# A nanobody against the ribonuclease VapC

The target was the ribonuclease VapC from the PVC group, or possibly one domain of it: MKLLDTSVLIHLQREWTRDEDGPVHAYLRDHGSEEFSISVITSLEFLEGYAQVAEGERFLEPFPQIEVTRGVARSASRIRRSLRQRGEMIGDFDILIAATALVAGVPLVTDNTQHFERVEGLVMERYR

The starting binder was a nanobody (VHH): EVQLVESGGGLVQAGGSLRLSCVASGITYKIKEDAWYRQPPGNERDWVATILLVVKRYADSVKGRFTVSRDNAKNTLYLQMNSLEPEDTATYYCWDYKNKIWGQGTLVTVSS

Predicted starting complex, target first:
Amino acid sequence: MKLLDTSVLIHLQREWTRDEDGPVHAYLRDHGSEEFSISVITSLEFLEGYAQVAEGERFLEPFPQIEVTRGVARSASRIRRSLRQRGEMIGDFDILIAATALVAGVPLVTDNTQHFERVEGLVMERYR
Amino acid sequence: EVQLVESGGGLVQAGGSLRLSCVASGITYKIKEDAWYRQPPGNERDWVATILLVVKRYADSVKGRFTVSRDNAKNTLYLQMNSLEPEDTATYYCWDYKNKIWGQGTLVTVSS
Repeated sequence: MKLLDTSVLIHLQREWTRDEDGPVHAYLRDHGSEEFSISVITSLEFLEGYAQVAEGERFLEPFPQIEVTRGVARSASRIRRSLRQRGEMIGDFDILIAATALVAGVPLVTDNTQHFERVEGLVMERYR
Repeated sequence: EVQLVESGGGLVQAGGSLRLSCVASGITYKIKEDAWYRQPPGNERDWVATILLVVKRYADSVKGRFTVSRDNAKNTLYLQMNSLEPEDTATYYCWDYKNKIWGQGTLVTVSS
């Protein structure tokens, strides 16, 4: 199982809207036997862009959602403190997504490696 | 105008199989992303399966029993349903993500 970053879903939707077989579609095709999940934080960010929430929810249906548990919150607290001390802060939603991947013990699929590489112990994969 | 018509529903005994079809007309795009949903009596529509180009995704409740496929030459989406259980009883709908439209549905009844 791997966790998809919010930007991956946004890019997948764009490829689809534009009728393009782009890098996200190619990545999913190449990893067709793999299970992909998202954080509920990714659902928050993705659905925010929909006037009709049900449309966004249907797009998210293929992706199991991982909740923000107490364990994820504790992990996010440690990450945030570490990044602040190093002067390398990233967005709070990105911290929660990274914490979700760390607690679940799964790689994060993202194109935003410069932000997420600041998080110690996070395993990342790029889709392009 | 894009239209979707489902067929192949009916009454079947538990353990049986059915193959549903969804025929699309008026399609003008090459990247086809489609899904099957089902609505059990008195309940909300639930996701069943999605096909993204050639990549297939399934709800946990149907994984290993159901197979989604597409024949692009016929503009037809299929759902092969094996090892049917009474909880699979529902009206089955195809959904086209691009045009954001539903078909009219086909009823599947699985008797015990």

Residues are numbered sequentially along each chain, without an antibody numbering scheme. The site comprised helical residues of the target, including Trp16, His25 and Arg58, and loop residues such as Asp19 and Pro62. All three of the nanobody's binding loops (CDRs) touched it, as did the framework.

Every structure and verdict here came from computation, and no affinity was measured. Each candidate carried one mutation and was compared with the incumbent, the best design up to that point.

## CDR2 and CDR1 at Pro62 and His25

The first candidate had leucine in place of Thr50, a CDR2 residue that rested against the target's Pro62. The result was a predicted loss, and the starting design stayed. The complex could not be modelled with confidence, so no new contacts could be read. The longer side chain may have been a poor fit.

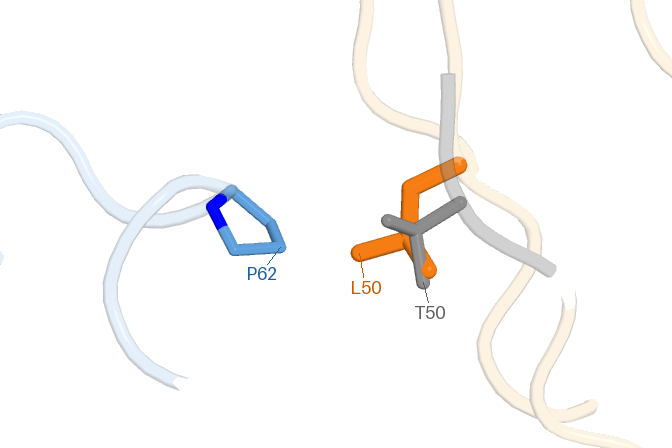
Leucine (new, orange) in place of the binder's Thr50 (old, gray), with the target's Pro62 in blue. The close-ups each come from a single predicted structure, whose polar contacts are dashed; the description keeps to bonds found in a majority of the models.

Histidine in place of Glu33 altered a CDR1 residue that lay against the target's Trp16 and hydrogen-bonded to its His25. This was expected to enhance affinity, and the candidate became the incumbent. Histidine kept both interactions and also packed against His25, while the binder's Lys98 gained contact with Trp16. A ring that can hydrogen-bond probably suited these aromatic neighbours better than a carboxylate did.

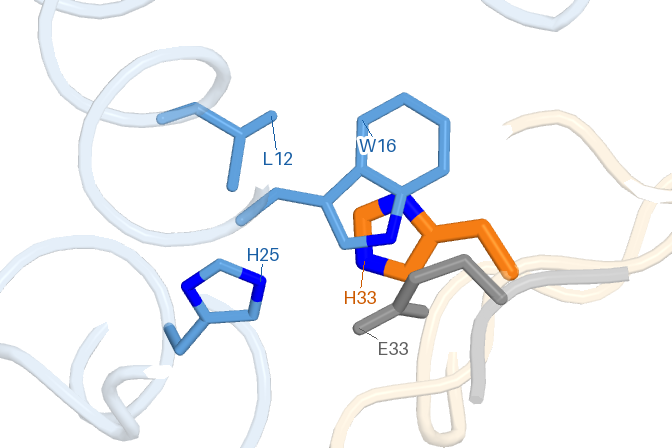
Histidine in place of Glu33, with the target's Leu12, Trp16 and His25.

## CDR3 at Glu55 and Trp16

Lys100 of CDR3 leaned on the target's Glu55 and formed a salt bridge with it. With tyrosine in its place, predicted binding was essentially unchanged, and the incumbent stood. Tyrosine still touched Glu55 but could not pair charges with it, suggesting that the salt bridge contributed little.

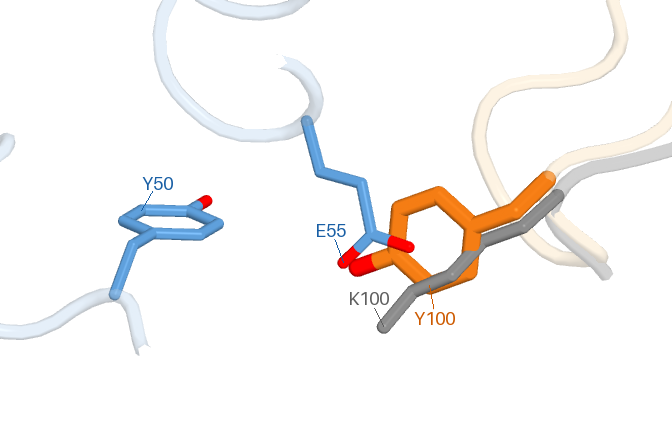
Tyrosine in place of Lys100, with the target's Tyr50 and Glu55.

Methionine in place of Lys98 changed a CDR3 residue that lay along the target's Trp16 and hydrogen-bonded to its backbone. A large predicted loss followed, and the mutation was dropped. No reliable binding pose emerged. Methionine has a similar reach but lacks the charged amino group, so that group's polar interactions were probably important.

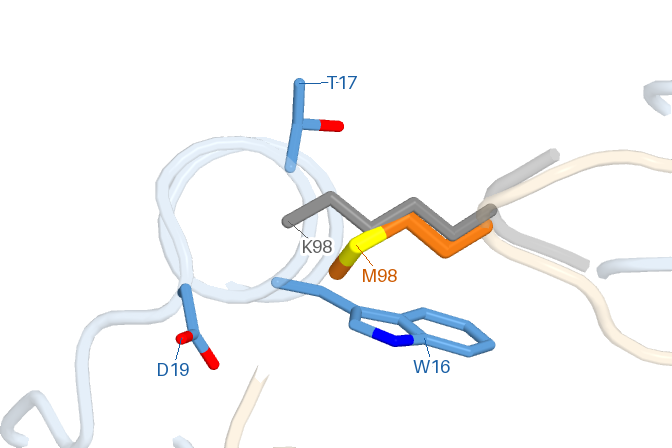
Methionine in place of Lys98, with the target's Trp16, Thr17 and Asp19.

## The CDR2 surface

The binder's Arg57 touched the target's Pro62 and hydrogen-bonded to the backbone of both Pro62 and Glu34. Phenylalanine in its place was predicted to strengthen binding and was carried forward with His33. The hydrogen bonds disappeared, but the ring met the target's Phe63 as well as Pro62. Elsewhere, the binder's Tyr37 gained a hydrogen bond to the target's Glu61, and its Val55 reached the target's Phe36. Covering a nonpolar patch apparently outweighed the lost polar contacts.

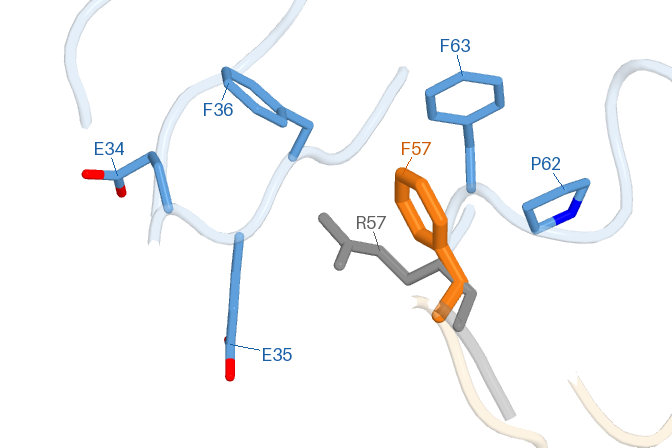
Phenylalanine in place of Arg57, with the target's Glu34, Glu35, Phe36, Pro62 and Phe63.

Alanine in place of Leu53 shortened a CDR2 side chain that packed against the target's His25. Expected affinity hardly moved, and leucine was retained. Alanine only grazed His25, while the binder's Tyr97 regained a hydrogen bond to the backbone of the target's Arg58. Either the leucine contact was worth little or the new bond offset its loss.

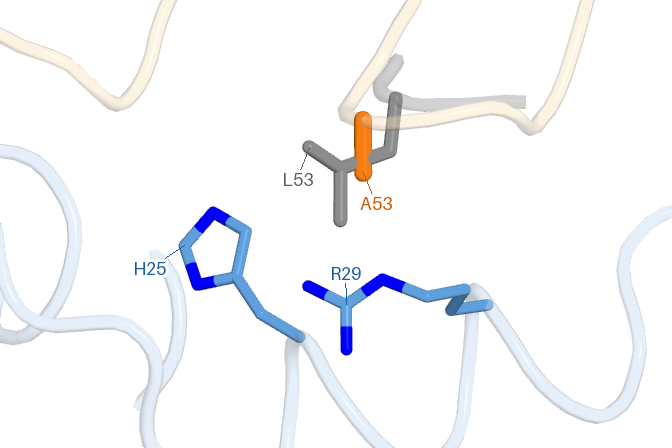
Alanine in place of Leu53, with the target's His25 and Arg29.

## CDR3 along Glu55 to Phe59

Another candidate put leucine in place of Lys100, the salt-bridge partner of the target's Glu55. It brought neither a predicted gain nor a loss and was set aside. Like tyrosine, leucine kept the packing without the charge, and the binder's Lys30 gained packing against the target's Asp19. Position 100 seemed tolerant, perhaps because exposed salt bridges compete with water.

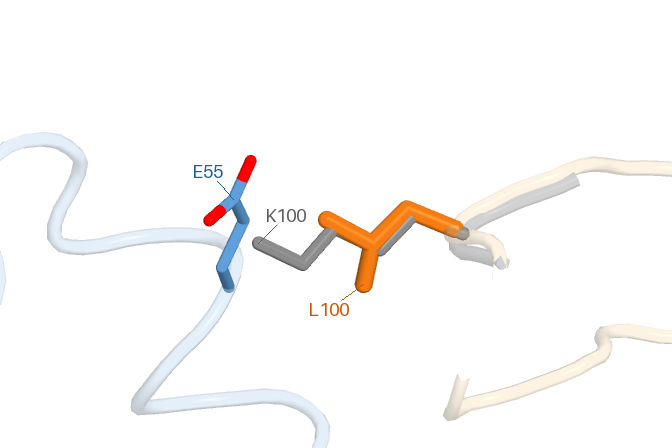
Leucine in place of Lys100, with the target's Glu55.

Tryptophan in place of Tyr97 enlarged a CDR3 ring that touched the target's Trp16 and Arg58. The candidate was predicted to bind about as well as the incumbent, which remained. The indole kept Trp16 and exchanged Arg58 for Glu55 and Phe59, but the binder's Lys98 and Val55 lost their packing against Trp16 and Phe36, respectively. The extra bulk appeared only to redistribute contacts.

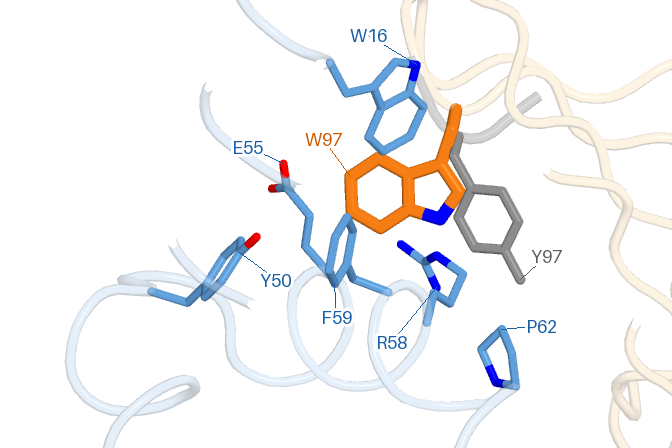
Tryptophan in place of Tyr97, with the target's Trp16, Tyr50, Glu55, Arg58, Phe59 and Pro62.

## The Pro62 patch and the Asp19 loop

The binder's Phe57 covered the target's Pro62 and Phe63. Isoleucine in its place was expected to reduce affinity, so phenylalanine stayed. Isoleucine reached Pro62 but missed Phe63. Since arginine had also fared less well, the position seemed to favor a broad aromatic face over either positive charge or a smaller nonpolar group.

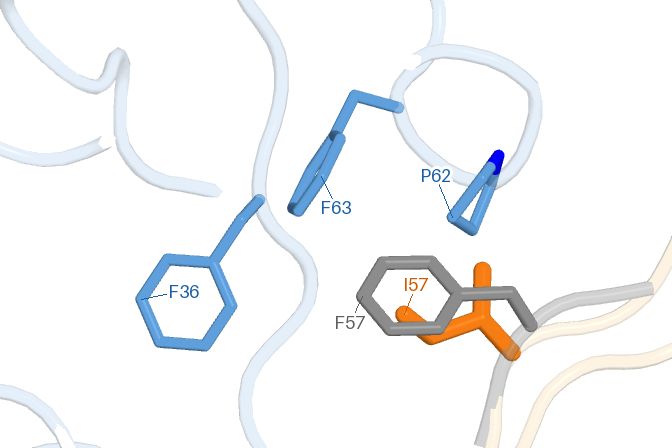
Isoleucine in place of Phe57, with the target's Phe36, Pro62 and Phe63.

Asparagine in place of Thr50 set an amide where the binder met the target's Pro62. This was predicted to weaken binding and was not kept. The Pro62 contact persisted, and the binder's Lys30 gained packing against the target's Asp19, so the contacts did not explain the loss. Threonine's compact shape, branched close to the backbone, may have mattered, as both leucine and asparagine lack it.

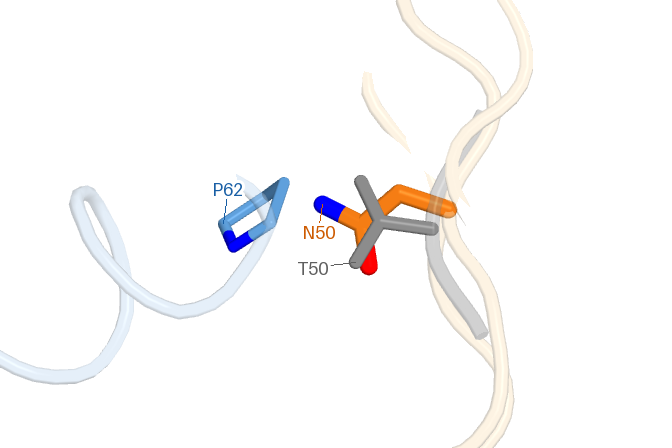
Asparagine in place of Thr50, with the target's Pro62.

Ile31 of CDR1 nestled among the target's Trp16, Asp19, Glu20, Asp21 and His25, and its backbone hydrogen-bonded to Asp19. Proline in its place gave a predicted loss and was discarded. The new residue held no stable contact with the target. The binder's Lys30 also lost its backbone bond to Asp19, and Lys98 its packing on Trp16, although Lys32 now touched the target's His25 and formed a salt bridge with Asp21. Proline lacks a backbone NH and restricts the chain, which probably shifted the loop.

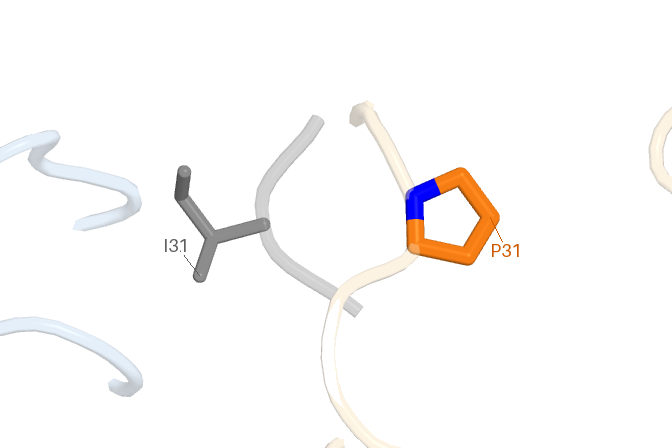
Proline in place of Ile31, with the old binder superimposed on the new pose and no target residue near enough to draw.

With aspartate in place of Thr50, the binder presented a negative charge to the target's Pro62. This was expected to reduce affinity sharply, and threonine stayed. Pro62 remained in contact and some interactions appeared elsewhere, but the binder's His33 and Tyr37 lost their hydrogen bonds to the target's His25 and Glu61. Beyond any mismatch in shape, a carboxylate was probably costly against a nonpolar ring and near the acidic Glu61.

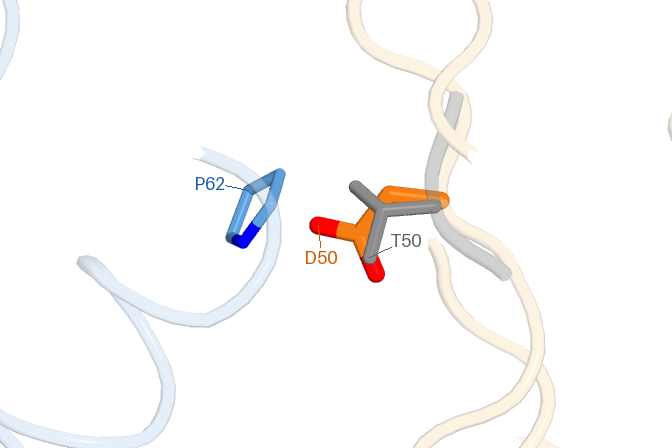
Aspartate in place of Thr50, with the target's Pro62.

## Around Leu28 and Asp19

Leu52 of CDR2 touched the target's Leu28. Asparagine in its place left predicted affinity about level, and the incumbent held. The amide hydrogen-bonded to the target's His25, while the binder's His33 lost its own bond to that residue. The binder's Lys98 lost its bond to the Trp16 backbone, and Tyr97 gained one to the Arg58 backbone. These exchanges may simply have cancelled.

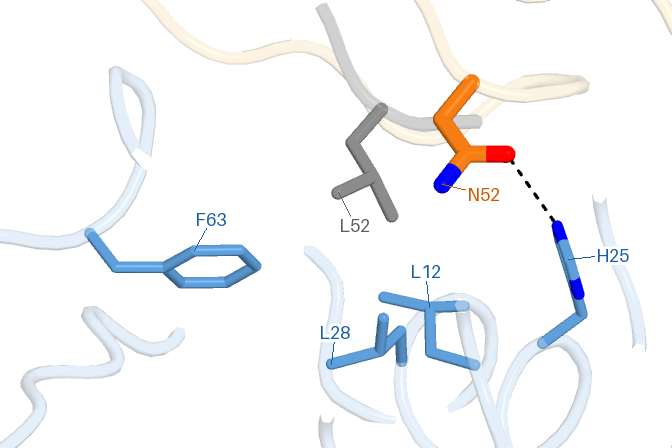
Asparagine in place of Leu52, with the target's Leu12, His25, Leu28 and Phe63.

Alanine in place of Tyr29 removed a CDR1 ring that rested on the target's Asp19. Predicted binding stayed much the same, and the mutation was not adopted. Alanine made no lasting target contact, and the binder's Ile31 stopped packing against Asp19, but Lys98 formed a salt bridge there. The tyrosine seemed dispensable.

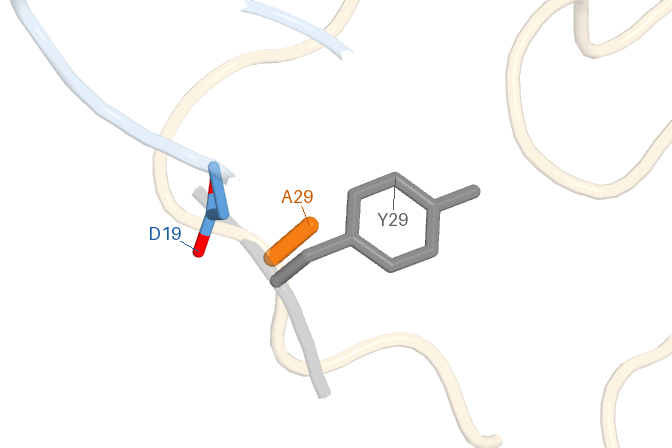
Alanine in place of Tyr29, with the target's Asp19.

The binder's Lys30 hydrogen-bonded to the target's Asp19 through its own backbone. Histidine in its place made no appreciable difference to expected affinity, so lysine remained. The backbone bond survived and the ring added another hydrogen bond to Asp19. The main chain probably supplied the useful interaction, whichever side chain it carried.

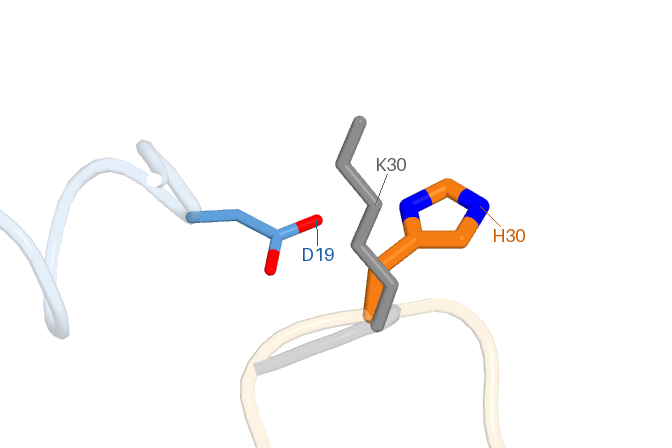
Histidine in place of Lys30, with the target's Asp19.

## Around Trp16 and His25

Asparagine in place of Tyr97 put a small polar residue where the binder's ring had met the target's Trp16 and Arg58. The outcome was a predicted gain, and Asn97 joined His33 and Phe57 in the incumbent. Asparagine touched only Trp16 and the binder's Val55 left the target's Phe36, but His33 now reached the target's Phe59. Removing the ring may have let His33 settle more closely, consistent with the larger tryptophan having brought no benefit.

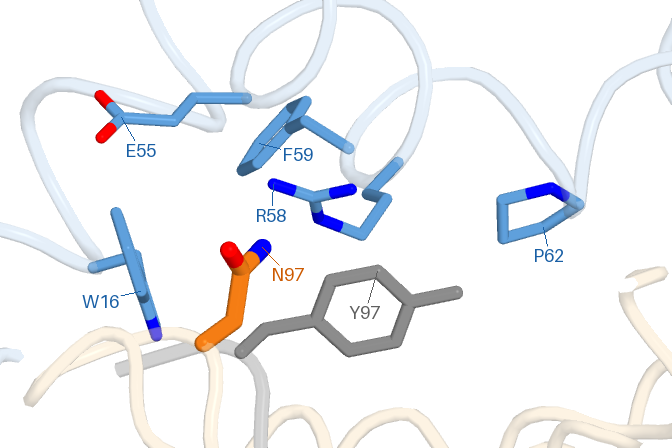
Asparagine in place of Tyr97, with the target's Trp16, Glu55, Arg58, Phe59 and Pro62.

Isoleucine in place of Leu52 moved the branch point of the CDR2 side chain that touched the target's Leu28. It was predicted to strengthen binding and was retained. Isoleucine itself merely brushed the target's His25, while the binder's Tyr37 gained packing against the target's Glu61. These contacts offered little explanation. As asparagine had been neutral, the benefit may have come from how isoleucine shaped the loop.

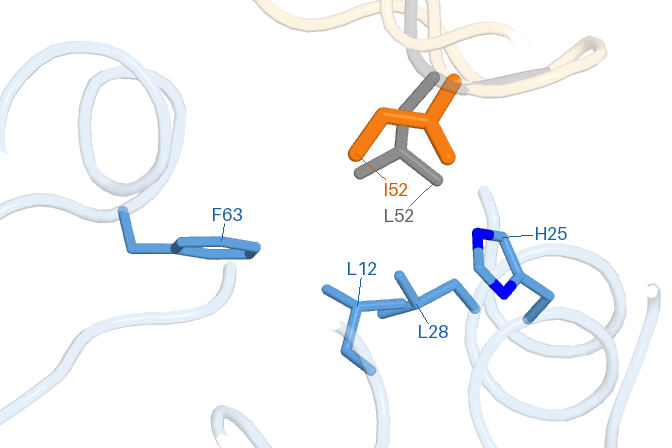
Isoleucine in place of Leu52, with the target's Leu12, His25, Leu28 and Phe63.

## What the target asks of a binder

The best design overall carried His33, Ile52, Phe57 and Asn97. Its interface was modelled with confidence, and it showed a large predicted gain over the start.

Its sequence was: EVQLVESGGGLVQAGGSLRLSCVASGITYKIKHDAWYRQPPGNERDWVATIILVVKFYADSVKGRFTVSRDNAKNTLYLQMNSLEPEDTATYYCWDNKNKIWGQGTLVTVSS

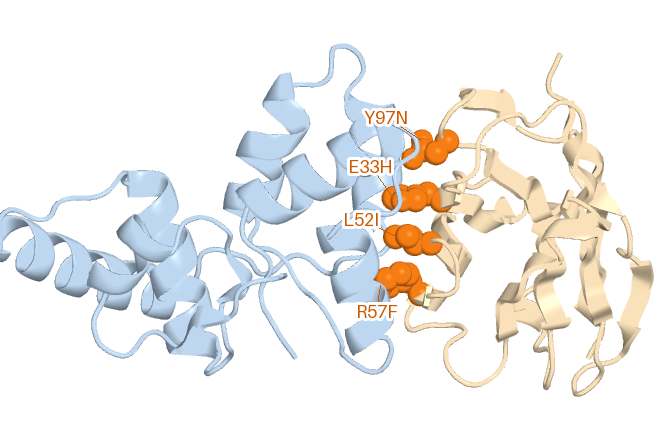
The final complex, with the target in pale blue, the binder in pale orange and the mutated side chains as orange spheres.

Around the target's Trp16 and His25, the predictions favored a hydrogen-bonding ring at binder position 33, lysine at 98 and a small residue such as asparagine at 97. They also favored keeping Ile31, whose backbone, with that of residue 30, held the target's Asp19.

At the target's Pro62, they favored compact threonine at binder position 50 and an aromatic ring at 57, although that ring's contact with Phe63 was absent from the final model. Isoleucine was preferred at 52, perhaps indirectly. The binder's Tyr37, Trp47, Trp95 and Trp102 covered the target's Arg58, Glu61 and Pro62, and its Lys63 paired with the target's Glu35, but none of these was varied.

Binder positions 29, 30, 53 and 100 tolerated the side chains tried, and extra contacts alone did not ensure a predicted gain. The predictions argued against proline at 31, isoleucine at 57 and leucine or asparagine at 50, and most strongly against a negative charge at 50 or exchanging the charged Lys98 for methionine.